The binder covers a patch of glutathione-dependent formaldehyde-activating enzyme where strands and loops present aromatic and small nonpolar side chains, bordered by charged residues and the enzyme's C-terminal tail. The binder is an 80-residue helical minibinder. Nothing here has been made or assayed: structures and outcomes alike are computed.

Target sequence: MKKGSCLCGGVQYELQGDLRNSVACHCVQCRKTSGHYVSATQVGPEQLTITKDETLSWYQSSPQAQRGFCNQCGSSLFWRHEADNGAVSVMSGTLDGATGITTEKHIFVADKGDYYNIADDVPQREQ

Starting binder: QHVSRAELRRIVRAIRDFKRQGGGEEEEEQFMEQLRERMRELARENNVSMHQLIEQIADVMHEEGEEDLIRFLVSQFYYI

This is the structural model for those sequences.
Amino acid sequence: MKKGSCLCGGVQYELQGDLRNSVACHCVQCRKTSGHYVSATQVGPEQLTITKDETLSWYQSSPQAQRGFCNQCGSSLFWRHEADNGAVSVMSGTLDGATGITTEKHIFVADKGDYYNIADDVPQREQ
Amino acid sequence: QHVSRAELRRIVRAIRDFKRQGGGEEEEEQFMEQLRERMRELARENNVSMHQLIEQIADVMHEEGEEDLIRFLVSQFYYI
């Protein structure tokens, strides 16, 4: 079981079971919501328990997807799509302590910002 | 900035036809490589981002009741 939170502690959660290795997403939405790019793992609905949601808000980022963020400190924590049957992507940086996961893939590299390079040899996809 | 319904439906039909054939992993990779290239061309021609195009395709799929195709589309582009 892993725990995670936003910066101010107004959103807290727990993840049960094993975590998939993370995916790095370089799309424009991920750049704007994080200030860089996003790293996320994904869990099923039975794996995620939000233990505090006092400051949790959801932004409708596209017709069928929402992004969960802390409305007090601004932390980006979650992404979900209506077609994913309750699965939730969890931003790797909001996990507390050692995560045990590494990057397995980069997606939407066509949208990558010019202010950094991808230095690993992990597979990349344009979209 | 919206791709025409006719173009979107052609994409949806291509995906539907592929899924009906029931190919393996190699066939899926080949199909998706070609589909991504065609989608990039379509996005460029219509001055939309790939993200916008994916969502417009998903909207057509939703309107046509093709929930399994939406799941496939999401699995191919939004594996996050």
């Amino acid at each position: 079981m892993k725990k995670g939170s936003c910066l101010c502690g107004g959103v807290q959660y727990e993840l049960q079971g094993d975590l998939r290795n993370s995916v790095a997403c370089h799309c424009v939405q991920c750049r704007k919501t994080s200030g860089h790019y996003v790293s996320a793992t994904q869990v099923g609905p039975e794996q995620l328990t939000i233990t505090k949601d006092e400051t949790l808000s959801w932004y409708q980022s596209s017709p069928q997807a929402q992004r969960g963020f802390c409305n007090q400190c601004g932390s980006s924590l979650f992404w979900r799509h209506e077609a994913d049957n309750g699965a939730v992507s969890v931003m790797s940086g909001t996990l507390d302590g050692a995560t045990g996961i590494t990057t397995e893939k980069h997606i939407f590299v066509a949208d990558k910002g010019d202010y950094y390079n991808i230095a690993d040899d992990v597979p990349q996809r344009e979209q | 900035q919206h791709v025409s319904r006719a173009e979107l439906r052609r994409i949806v039909r291509a995906i539907r036809d592929f899924k009906r054939q029931g190919g393996g992993e190699e066939e899926e990779e080949q199909f998706m490589e070609q589909l991504r290239e065609r989608m990039r061309e379509l996005a460029r021609e219509n001055n939309v981002s790939m993200h916008q195009l994916i969502e417009q395709i998903a909207d057509v799929m939703h309107e046509e009741g093709e929930e399994d195709l939406i799941r496939f589309l999401v699995s191919q582009f939004y594996y996050i």

Each substitution is made in the binder, and each mutant is built on the running best and compared with it.

## Mutant 1: R36→W/Y79→I

Binder R36 lies against target R125 despite their like charges. Binder Y79 touches target R20, V23 and E104, hydrogen-bonding to the last. What happens when both become more hydrophobic?

Result: The pair is predicted to be severely damaging, and no reliable binding arrangement emerges. Losing the tyrosine's contacts or adding tryptophan's bulk may outweigh any relief of repulsion.

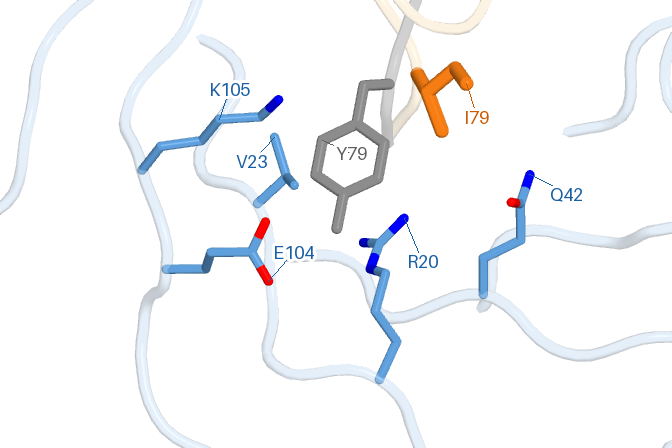
Y79→I near target R20, V23 and E104, with the old side chain gray, the new one orange and target residues blue. The close-ups each come from a single predicted structure, whose polar contacts are dashed; the discussion ignores those that don't recur across predictions.

## Mutant 2: M50→H/A58→G/R71→K/Y79→N

Binder M50 rests on target Q127, binder A58 grazes target Q64, and binder R71 meets target A83. Binder Y79 still bonds to target E104. How do four substitutions fare together?

Result: This mutant comes out ahead in the prediction and becomes the running best. H50 keeps target Q127, reaches A110 and hydrogen-bonds to D111. N79 touches target K105 and bonds to R125 and, through backbone, R20. Binder G58 and K71 make little or no contact. The new hydrogen bonds plausibly help, though this mutant cannot apportion credit.

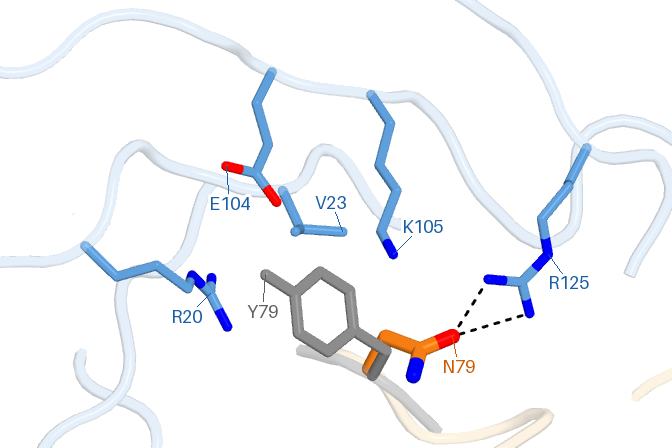
Y79→N among target R20, E104, K105 and R125.

## Mutant 3: R36→I/E55→D/Y78→W/I80→L

Binder R36 now bonds to target Q127, and binder E55 to target Q29 and S62. Binder Y78 sits against target W79, H81 and F108, and the terminal I80 against target C25, A40, W79 and S89. Do mostly conservative replacements suit these sites?

Result: The modelled interaction gets much weaker, leaving no dependable placement. Similar chemistry may not compensate for altered reach and shape, but no single culprit is isolated.

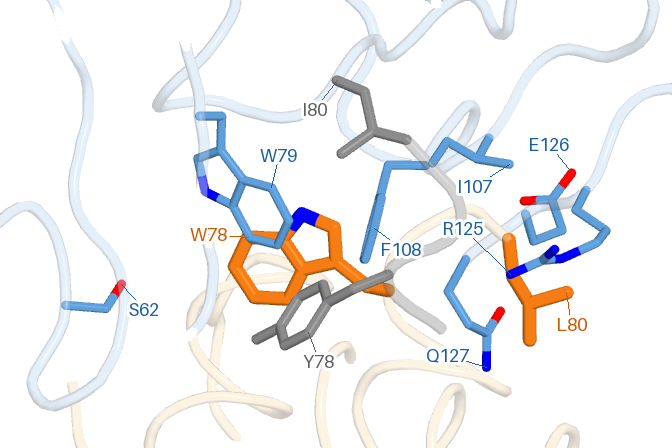
I80→L and Y78→W laid onto the earlier pose, with target W79, I107 and F108.

## Mutant 4: I80→T

Besides its nonpolar contacts, binder I80 makes backbone hydrogen bonds with target R20 and S89. Can threonine, also branched but smaller and polar, stand in?

Result: It underperforms in silico. T80 lies instead by target Q42 and D84, bonding to the latter, and binder N79 loses its bond to target R125. The original site probably prefers a larger hydrocarbon.

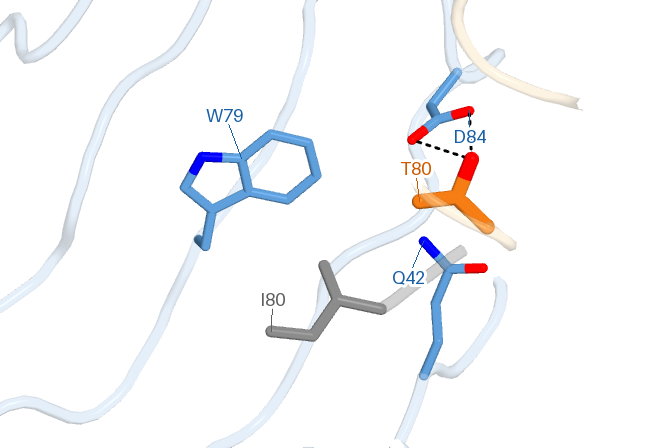
I80→T with target Q42, W79 and D84, the old binder laid onto the new pose.

## Mutant 5: F77→Y

Binder F77, in the fourth helix, leans on target Q127. What does an added hydroxyl do?

Result: It is predicted to be tolerated, with little change, and is not kept. The ring still meets target Q127. Elsewhere, gains such as a salt bridge from binder R40 to target E126 may offset binder R36's lost hydrogen bonds.

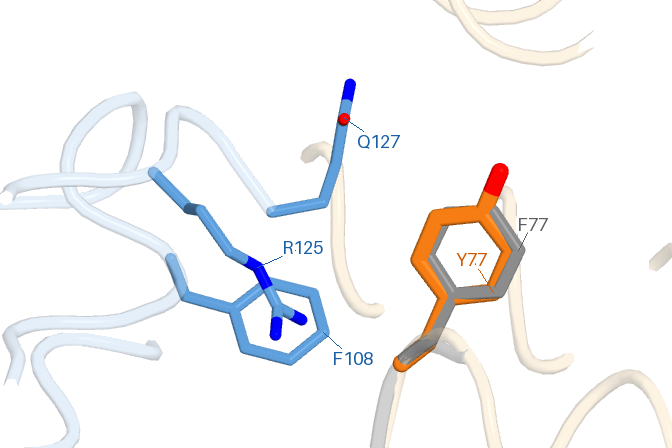
F77→Y beside target F108, R125 and Q127.

## Mutant 6: Y78→H

Binder Y78, in the terminal loop, contacts the aromatic cluster of target W79, H81 and F108. Will a smaller, more polar ring serve?

Result: Histidine is predicted to destabilize the complex greatly. It leaves the cluster, bonding to target K105 and touching I107, R125 and Q127. These contacts apparently cannot replace the aromatic packing.

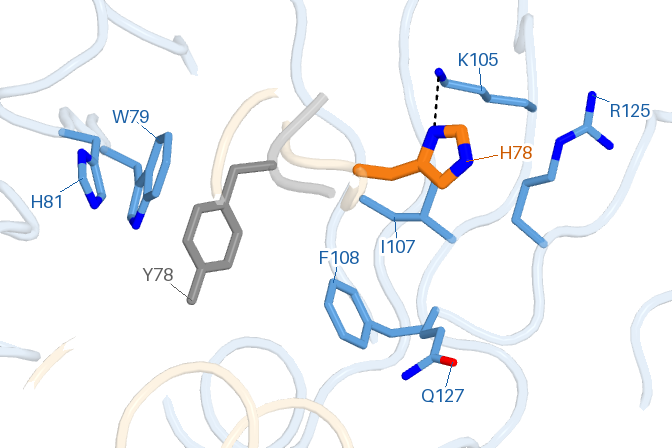
Y78→H with target W79, H81, K105 and F108.

## Mutant 7: I70→M

Binder I70, in the fourth helix, only brushes target Q64, H81 and A83. Does a longer, flexible chain matter?

Result: The prediction is essentially level, so isoleucine stays. M70 sits more firmly against target H81 and A83, but that contact brings no evident benefit.

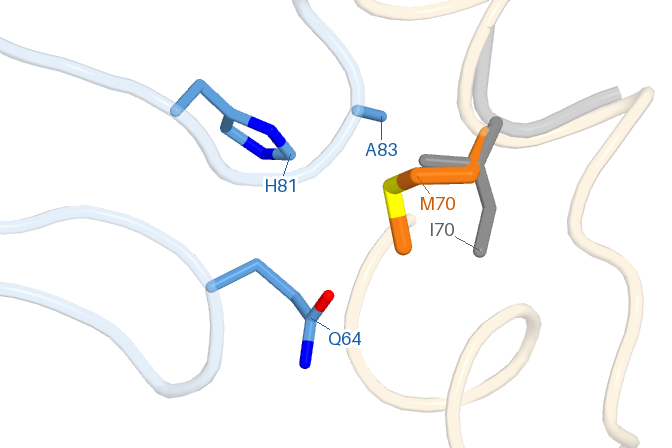
I70→M near target Q64, H81 and A83.

## Mutant 8: K71→R/Y78→M

Binder K71 skims target A83 and N85, while binder Y78 occupies the aromatic cluster. What follows from restoring arginine and removing the ring?

Result: The pair is predicted to be tolerated but is not carried forward. R71 grazes target A83, and M78 only lightly meets target W79. The contacts do not explain the unchanged outcome, although methionine's hydrophobicity may suit this site better than histidine's polarity.

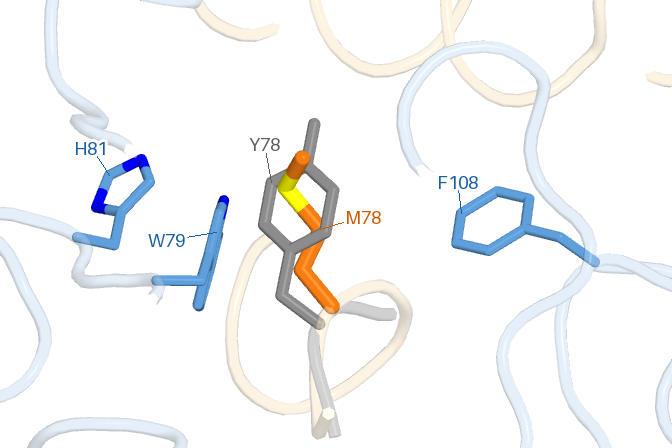
Y78→M beside target W79, H81 and F108.

## Mutant 9: R36→M/V74→L

Binder R36 bonds to target Q127 near the positive R125, and binder V74 touches target H81 and D84. How does less charge at one site combine with more bulk at the other?

Result: The mutant comes out behind in the prediction. L74 adds target A83, but M36 scarcely reaches target Q127, and binder N79 changes partners. Lost hydrogen bonds or a shifted terminal loop could be responsible.

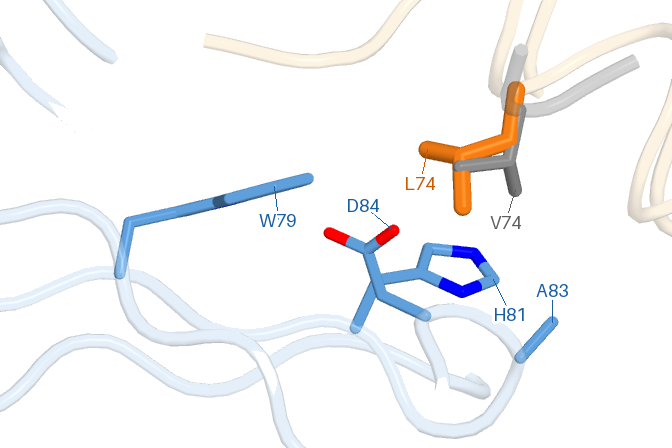
V74→L near target H81, A83 and D84.

## Mutant 10: V74→E/I80→A

Binder V74 neighbors target H81 and D84, while binder I80 covers the site around target C25 and A40. What do a carboxylate and a methyl group do here?

Result: They underperform badly in silico, with no convincing complex. Repulsion from target D84 and lost nonpolar packing are both plausible causes.

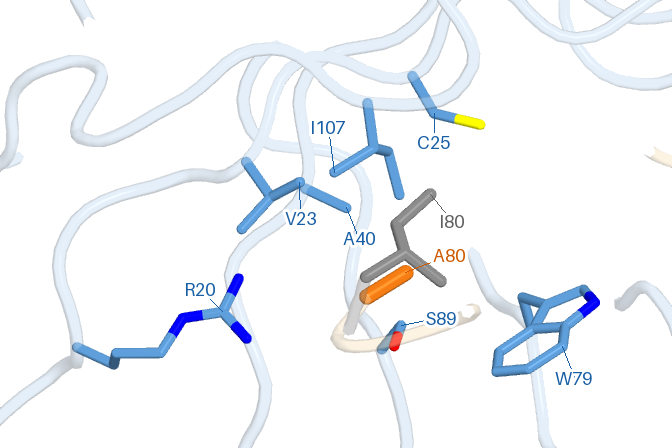
I80→A with target C25, A40, W79 and S89.

## Mutant 11: N79→Y

Binder N79 bonds to target R20 and R125 and touches K105. What if the original tyrosine returns alone?

Result: The modelled interaction gets weaker. Y79 regains target V23 and E104 but gives up the bonds to R20 and R125. This suggests that asparagine contributes to mutant 2's gain through well-placed hydrogen bonds.

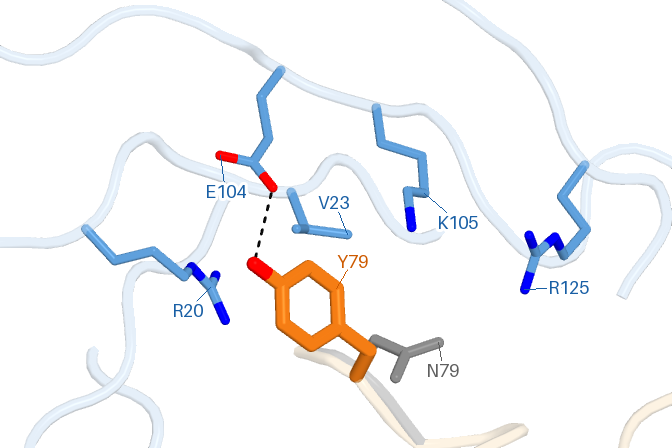
N79→Y among target R20, V23, E104 and R125.

## Mutant 12: F77→M

Binder F77 lies against Q127, the target's last residue. Is a flexible hydrophobic chain equivalent to a ring?

Result: The substitution is predicted to be highly damaging, and the binder finds no reliable position. Since tyrosine is tolerated, a flat, rigid ring seems important here.

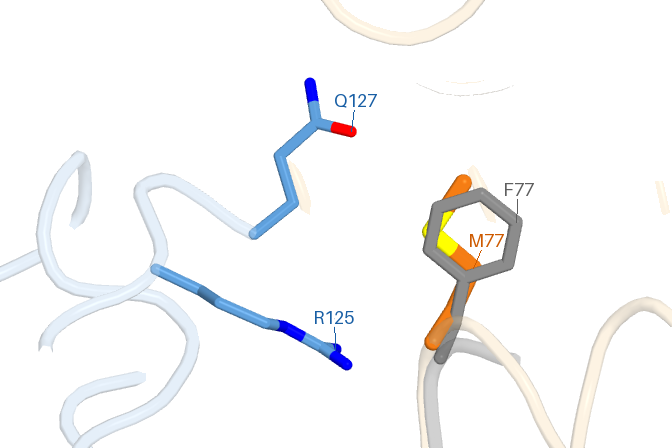
F77→M beside target R125 and Q127.

## Mutant 13: I70→M/I80→V

Binder I70 lightly meets target Q64, H81 and A83, and binder I80 contacts target C25, A40, W79 and S89. What comes of lengthening one and shortening the other?

Result: The pair falls behind in the prediction. M70 makes only glancing contact, while V80 keeps its backbone bonds but loses target A40 and W79. Because I70→M alone is neutral, valine's shorter reach is the likelier cause.

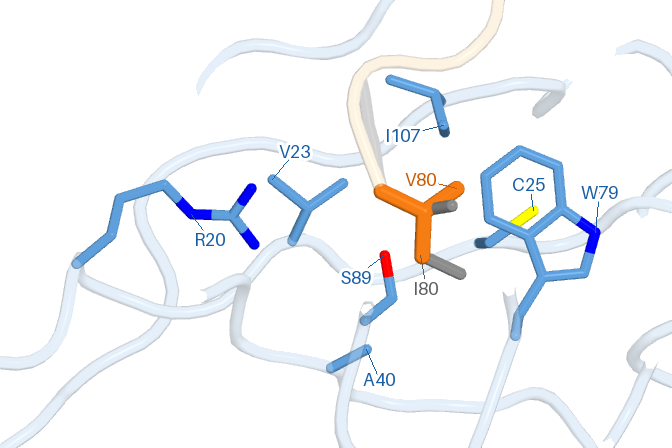
I80→V with target C25, A40, W79 and S89.

## Mutant 14: Y78→F

Binder Y78 still rests against target W79, H81 and F108. What happens without its hydroxyl?

Result: Phenylalanine is predicted to be advantageous and joins the running best. It keeps the same partners, while binder R36 gains contact with target R125. The contacts explain little, but a less polar ring may be easier to bury.

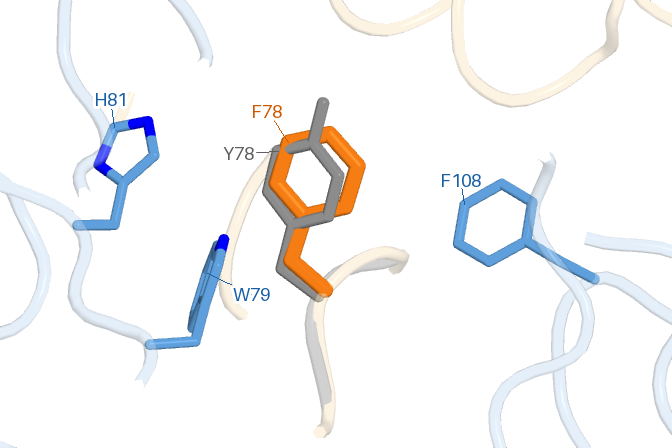
Y78→F beside target W79, H81 and F108.

## Mutant 15: M39→F/I54→Y

Binder M39, in the second helix, just reaches target Q127. Binder I54, in the third, touches target F108 and Q127. How do aromatic rings fare here?

Result: The mutant comes out far behind in the prediction, without a trustworthy binding geometry. Either ring, or both, may crowd the target's tail.

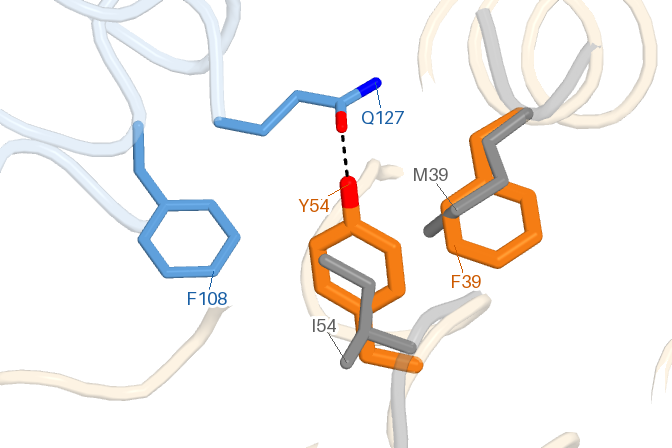
I54→Y and M39→F near target F108 and Q127.

## Mutant 16: R40→E/H51→M/F77→Q/I80→F

Binder R40 forms a salt bridge with target E126. Binder H51 touches target C27, Q29 and F108, with a backbone bond to D111. Binder F77 meets the target's tail, and binder I80 the nonpolar site. What does changing all four do?

Result: It is predicted to destabilize the complex severely, and no credible arrangement remains. Charge reversal, loss of the ring at 77 and crowding at 80 could each contribute.

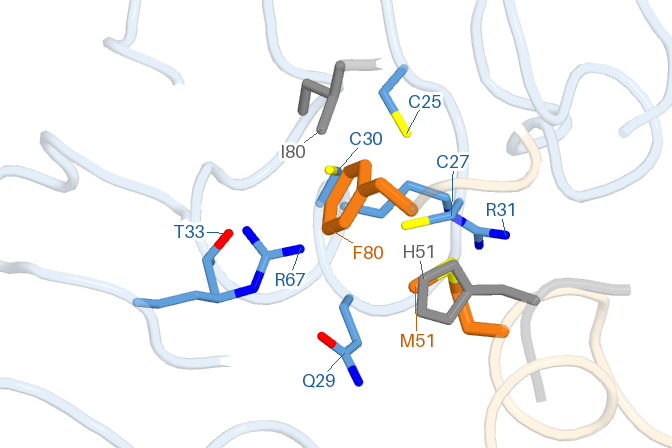
I80→F and H51→M laid onto the earlier pose, with target C25, C27 and Q29.

## Mutant 17: I70→L/F77→Y

Binder I70 grazes target Q64, H81 and A83. Binder F77 touches target Q127 and makes a backbone bond with R125. What happens when leucine accompanies tyrosine?

Result: The pair outperforms the running best in silico and is kept. L70 settles against target H81 and A83, Y77 preserves the ring's contacts, and binder H50 gains a bond to target Q127. Tyrosine's earlier neutrality hints at a role for leucine, but the background has changed, so neither earns sole credit.

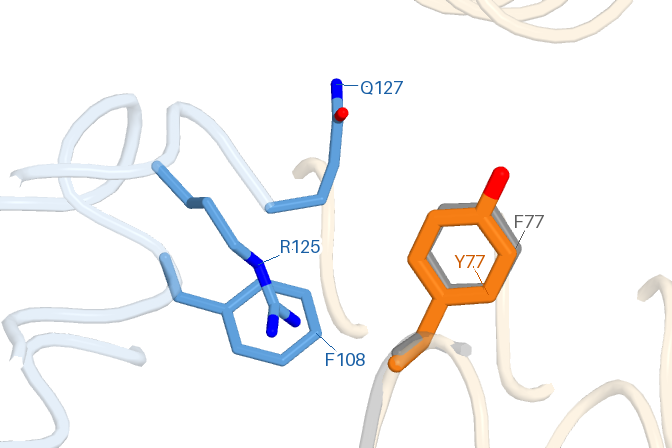
F77→Y with target F108, R125 and Q127.

## What the target wants

The best design overall is mutant 17, which carries M50→H/A58→G/I70→L/R71→K/F77→Y/Y78→F/Y79→N and comes out far ahead of the start in the prediction.

Final binder: QHVSRAELRRIVRAIRDFKRQGGGEEEEEQFMEQLRERMRELARENNVSHHQLIEQIGDVMHEEGEEDLLKFLVSQYFNI

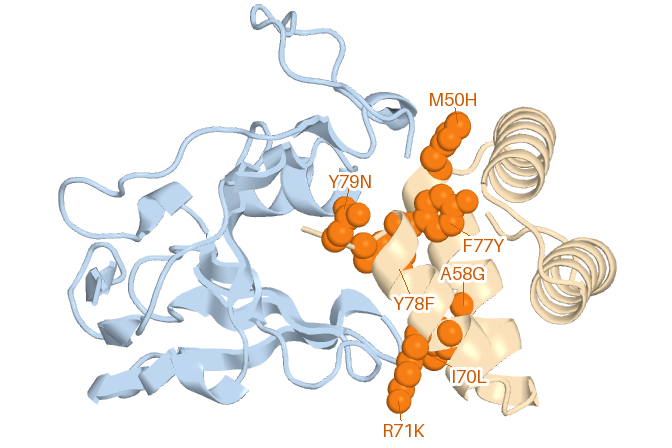
The final complex, with the target pale blue, the binder pale orange and side chains that differ from the start as orange spheres.

The predictions favor an interface anchored by the binder's last four residues. Position 77 takes an aromatic ring against target Q127, and 78 a phenylalanine against target W79, H81 and F108. Asparagine at 79 links target R20 and R125, while isoleucine at 80 spans target C25, A40 and W79.

Support comes from binder H50 and H51 near target D111, binder R40 opposite target E126, and aliphatic side chains at binder positions 54, 70 and 74, although these preferences rest mostly on combined substitutions. The predictions argue against losing the ring at 77, placing histidine at 78, restoring tyrosine at 79, or making 80 smaller or polar. Less certainly, they discourage added bulk at 39 and 54, and acidic residues facing target D84 or E126.